Student: The target is 4a-hydroxytetrahydrobiopterin dehydratase from Bacillales.

Target sequence: MEDVKVQAEKMDGWSVENEVVIRKFKFVKYLDGISFAEKIGTYAESVQHHPFISIDYTTVTVSWTTHSKNALTEKDIAAAKACNNLYRLFN

Starting minibinder sequence: MTIETRRDGRTLRVRVDGVPQFPVPISAELARERPRFRAEVRRGYLYLFFDDPDDDDPDVLILTLRLQ

Structure prediction before any mutation:
């Protein structure tokens, strides 16, 4: 299995900073960003792993890390991919 | 358990044991790809996957909803 950091660096649209993966998602409508964030929240609850979410008008910034490990884990990789896949419903 | 999926234009509609779930809008771009949709229910959540018919990879989780 590939190293988690190498996997993180390959993910479309995500940047890696200090054991955190971060991506900005852009929307045409403000309420689509709200809906996107809500659906990320539902995923997070279902897997009991939660992101940081920031909403600035039509830009939603999401970041993932595994606080208990102070590091990236496979949970962060799966979550980031889930965000990318979810984004396809909006674009 | 019976899970039924139906596409109604650009809206995916799902029923679980006859109970309609929250409708899922599909972007024009995704609709053009003609993905097949598959759904699973686990621990009160509905998981929607789509399968790219031109791809051998496993189904891709697209959306997680709270089961109605």

Every structure here, and every gain, loss or tie, is a computational estimate rather than a measurement.

Is the binder's L63E variant predicted to bind worse than the start?

Tutor: Yes, far worse. Leu63, on strand 5, rests against the target's Lys39 and Leu89, whereas the glutamate variant has no reliable placement. Burying a charge beside Leu89 probably costs more than pairing with the lysine could repay. The start remains the running best.

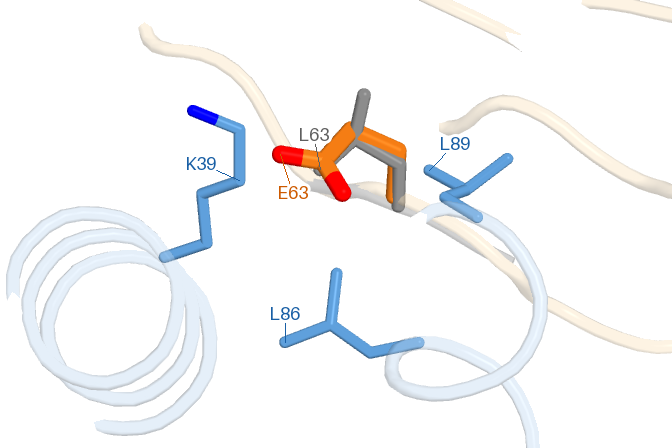
L63E overlaid on the earlier pose, with the old side chain gray, the new one orange, and target Lys39, Leu86 and Leu89 blue. Only one of the repeated predictions is pictured each time, with dashes for its possible hydrogen bonds; some don't hold up in repeat predictions, and the text doesn't count them.

Student: Is T64V expected to bind more tightly than the running best?

Tutor: Yes, more tightly, and it carries forward. Both side chains sit on strand 5 against the target's Thr42 and Tyr43. Valine keeps threonine's branched shape but swaps hydroxyl for methyl, which likely suits this partly nonpolar surface.

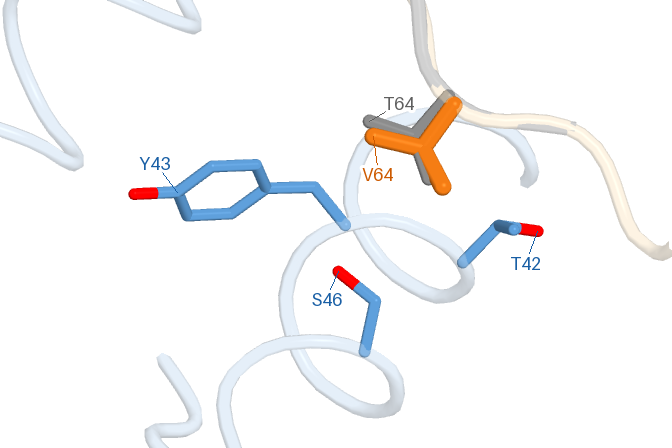
T64V with target Thr42, Tyr43 and Ser46.

Student: Assume Y47R and V64A are introduced together. Is binding predicted to drop?

Tutor: Yes, steeply, with no dependable pose. Tyr47, on strand 4, touches and hydrogen-bonds to the target's Ser46, while Val64 covers target Thr42 and Tyr43. Flexible arginine may replace the ring poorly, and alanine may leave a gap, but this round cannot separate them.

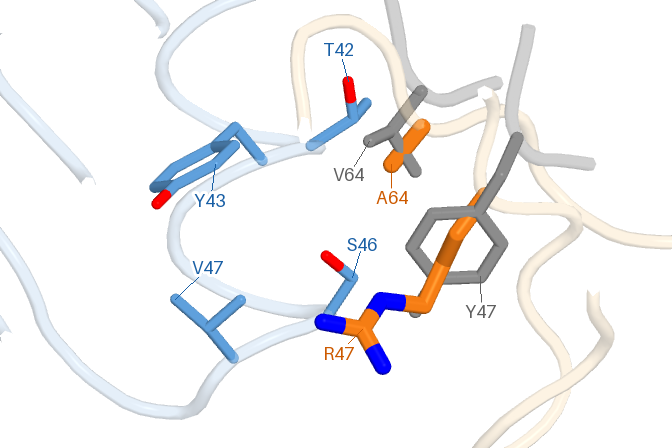
Y47R and V64A with target Thr42, Tyr43, Ser46 and Val47.

Student: Is I26L predicted to bind worse?

Tutor: Yes, far worse. The binder's loop residue Ile26 leans on target Leu89, and with leucine the binder's position becomes uncertain. The two are equally large and nonpolar, so branching may matter, though the contacts don't explain so large a loss.

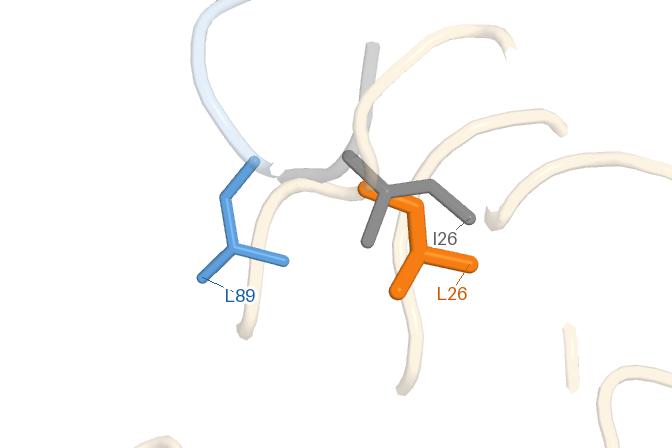
I26L overlaid on the earlier pose, with target Leu89.

Student: Does Y45Q bind more tightly in the predictions?

Tutor: No, far less tightly. Tyr45, on strand 4, lies across the target's Thr42, Glu45 and Ser46. Glutamine yields no trustworthy complex, perhaps because a slender polar chain cannot cover that helix as a ring does.

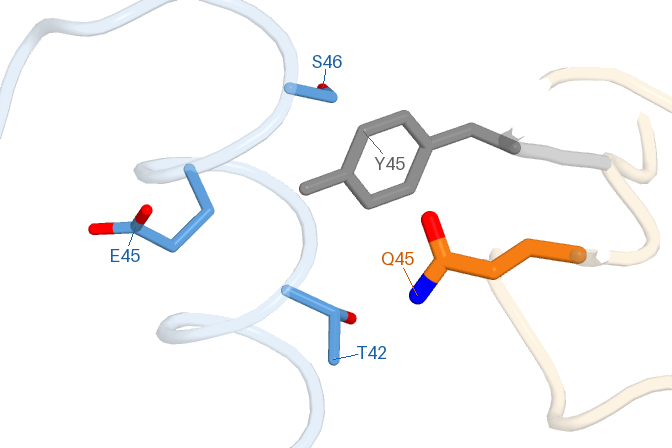
Y45Q with target Thr42, Glu45 and Ser46.

Student: Suppose L30R is made. Is binding predicted to drop?

Tutor: Yes, sharply, and the binder has no clear placement. Leu30, on helix 1, nestles against the target's Arg88 and Leu89. Arginine would bring positive charge beside another arginine and a hydrophobic side chain, plausibly suiting neither.

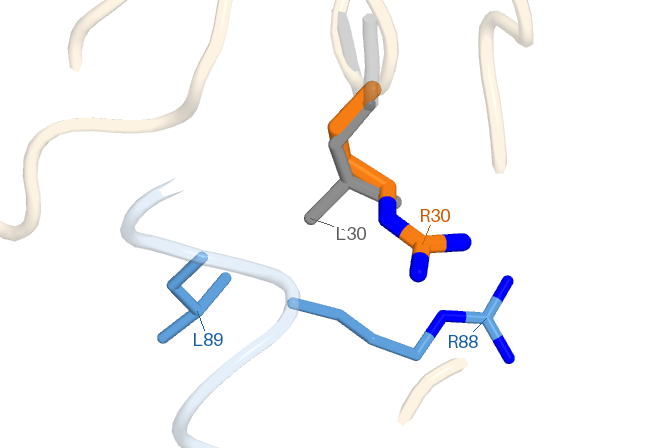
L30R with target Arg88 and Leu89.

Student: Is the variant with F22R and S27A expected to bind worse?

Tutor: No, better, and both loop mutations join the running best. Phe22 has no lasting target contact, whereas Arg22 forms a salt bridge with the target's Glu38, despite the like charge of nearby Lys39. Ala27 gives up serine's hydrogen bonds to the target backbone at Arg88 and Asn91. It keeps the backbone bond to target Leu89 and touches Phe90 as well as Asn91. Either mutation, or both, could explain the gain.

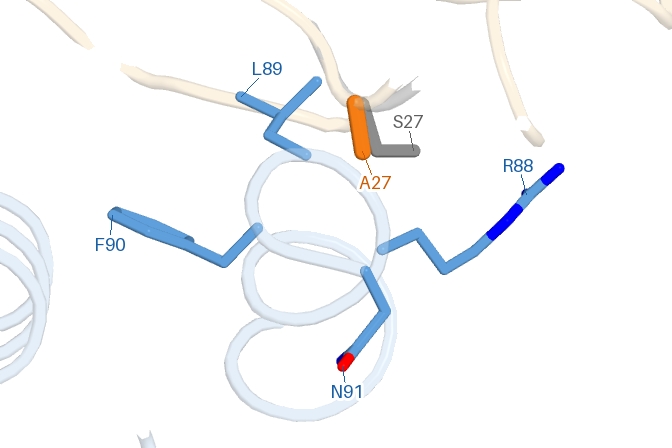
S27A with target Arg88, Leu89, Phe90 and Asn91.

Student: Do E29S and Y45H together tighten predicted binding?

Tutor: No, they weaken it greatly, leaving no credible pose. Glu29, on helix 1, only grazes target Asn91, while Tyr45 spans target Thr42, Glu45 and Ser46. That makes the smaller, more polar histidine a suspect, but neither mutation is tested alone.

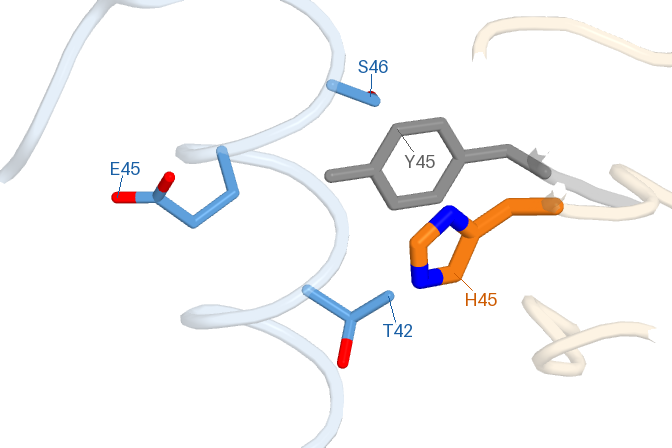
Y45H with target Thr42, Glu45 and Ser46.

Student: Assume Y45F is introduced. Is binding predicted to drop?

Tutor: No, it's predicted to stay about level, and the running best keeps tyrosine. Phenylalanine meets the same target residues, Thr42, Glu45 and Ser46. This suggests that the six-membered ring does the work and the hydroxyl is dispensable.

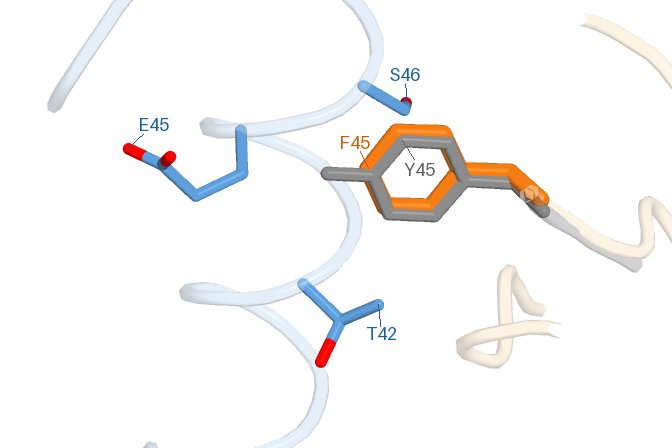
Y45F with target Thr42, Glu45 and Ser46.

Student: Is L30E modelled as binding worse?

Tutor: Yes, far worse, with no settled pose. Glutamate might seem a partner for the target's Arg88, but leucine also covers target Leu89. With both charges faring badly at binder position 30, nonpolar packing seems to be what counts.

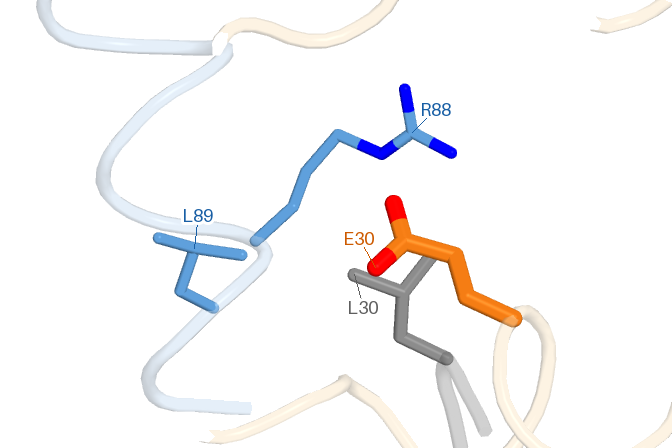
L30E overlaid on the earlier pose, with target Arg88 and Leu89.

Student: With Arg22 and Ala27 now in the binder, is Y45Q predicted to tighten binding?

Tutor: No, it again weakens it greatly. The ring's contacts with target Thr42, Glu45 and Ser46 give way to an uncertain pose, so the loop mutations apparently cannot compensate.

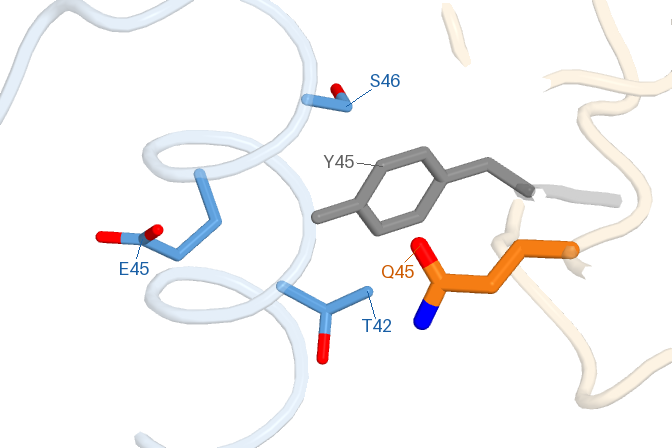
Y45Q with target Thr42, Glu45 and Ser46.

Student: Suppose A27I and V60K come together. Is binding predicted to drop?

Tutor: Yes, heavily, and no reliable complex emerges. Ala27 sits against target Phe90 and Asn91, its backbone bonded to Leu89, and Val60, in another binder loop, touches target Asn85. Isoleucine may crowd that close approach, or lysine's charge may be unwelcome. The round doesn't tell us which.

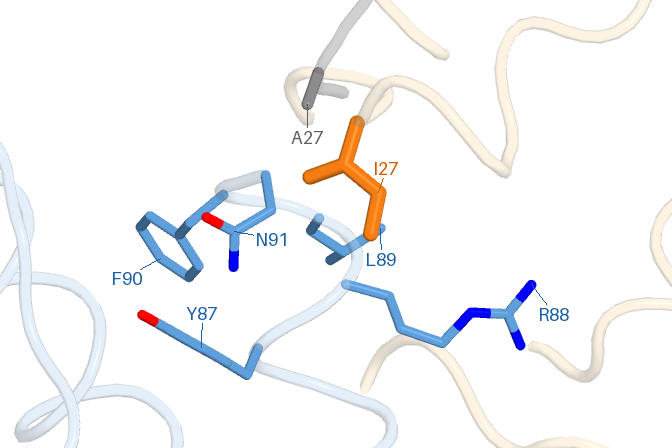
A27I overlaid on the earlier pose, with target Tyr87, Arg88, Leu89, Phe90 and Asn91.

Student: Is L61P expected to bind worse?

Tutor: No, far better, and it becomes the running best. Pro61 keeps leucine's contact with target Tyr43 and its backbone hydrogen bond to Asn85, and also reaches Ala82. Elsewhere, binder Asp57 gains packing and a salt bridge with target Lys81, and binder Phe50 meets target Asn85. Some packing is lost: binder Tyr45 against target Glu45, Tyr47 against target Ser46, and Val60 against target Asn85. Proline restricts the backbone, so it may hold the loop in a shape that fits better overall.

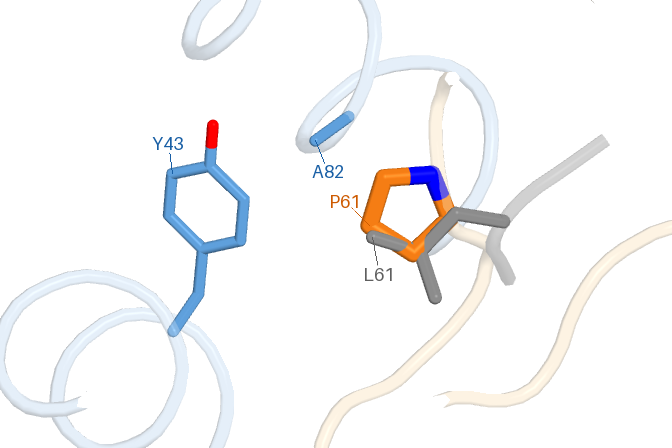
L61P with target Tyr43 and Ala82.

Student: Is I26V computed to bind more tightly than this running best?

Tutor: No, about as tightly, so Ile26 stays. Isoleucine now only brushes target Leu89, as does valine. Both branch next to the backbone, which may matter more to this loop than reach does.

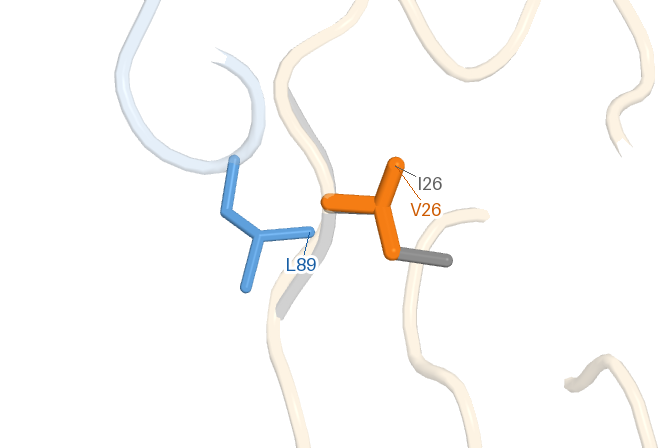
I26V with target Leu89.

Student: Assume I26L and L30R are combined. Is binding predicted to drop?

Tutor: Yes, a long way. Leu26 skims target Leu89 just as isoleucine does. Arg30 hydrogen-bonds to the backbone of target Arg88, but puts like charges together and loses the Leu89 contact. Binder Glu33 also loses its salt bridge to Arg88, and binder Phe50 leaves target Asn85. These changes point toward Arg30, though each mutation fares badly alone in earlier rounds.

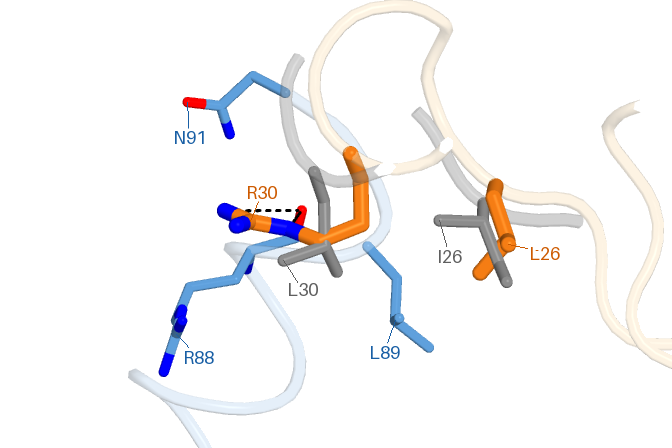
I26L and L30R with target Arg88, Leu89 and Asn91.

Student: Is I26F predicted to bind worse?

Tutor: Yes, worse. Phe26 makes fuller contact with target Leu89, and binder Val24, Pro25 and Tyr47 gain packing against target Lys39, Phe90 and Ser46 respectively, while binder Ala27 loses Phe90. The contacts don't readily explain the decline, though the bulky ring may strain the loop.

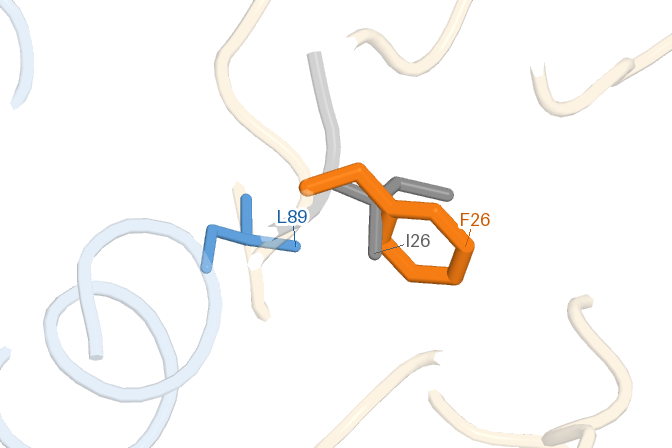
I26F with target Leu89.

Student: Do F50L and V60Y together give tighter predicted binding?

Tutor: No, weaker. Phe50, on strand 4, rests against target Asn85 and Arg88, whereas leucine hardly reaches Arg88. Tyr60 touches target Ala78 and Lys81 in place of valine's Lys81 and Ala82. It keeps its backbone hydrogen bond to Asn85, but binder Pro61 loses its own. Lost ring packing or a displaced loop could each be responsible.

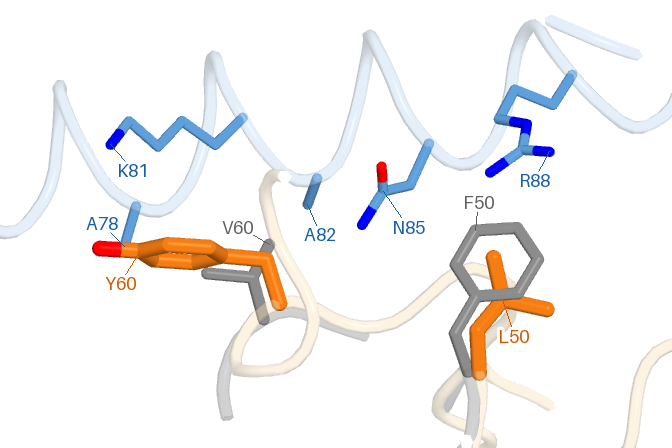
F50L and V60Y with target Ala78, Lys81, Ala82, Asn85 and Arg88.

Student: Which design ranks best overall?

Tutor: The one carrying F22R, S27A, L61P and T64V, which is predicted to bind far better than the start, with a confidently modelled interface.

Its sequence: MTIETRRDGRTLRVRVDGVPQRPVPIAAELARERPRFRAEVRRGYLYLFFDDPDDDDPDVPILVLRLQ

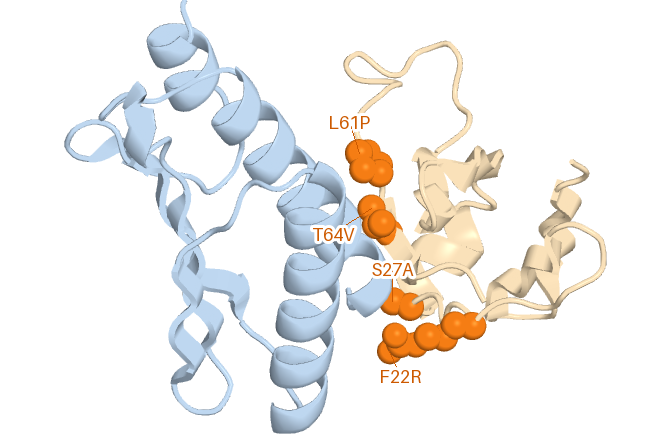
The whole final complex, with the target pale blue, the binder pale orange, and side chains that differ from the start as orange spheres.

Student: What does this target want from a binder?

Tutor: The predictions favor nonpolar cover over two helical patches. Around target Leu89, that means binder Leu30 and Leu63, supported by Val24 and Ile62. Around target Thr42, Tyr43 and Ser46, it means valine at binder position 64 and tyrosine or phenylalanine at 45, with Tyr47 supplying a hydrogen bond.

In the binder's loops, they favor proline at 61, whose backbone bonds to target Asn85, and isoleucine or valine at 26. The best design also has a small Ala27, aromatic Phe50 and compact Val60, though those positions change only in pairs. Binder Arg22, Glu33 and Asp57 add salt bridges to target Glu38, Arg88 and Lys81 respectively.

The predictions disfavor charge at binder position 30, glutamate at 63, glutamine at 45, and leucine or phenylalanine at 26. An opposite charge nearby seems a poor reason to give up a well-seated leucine.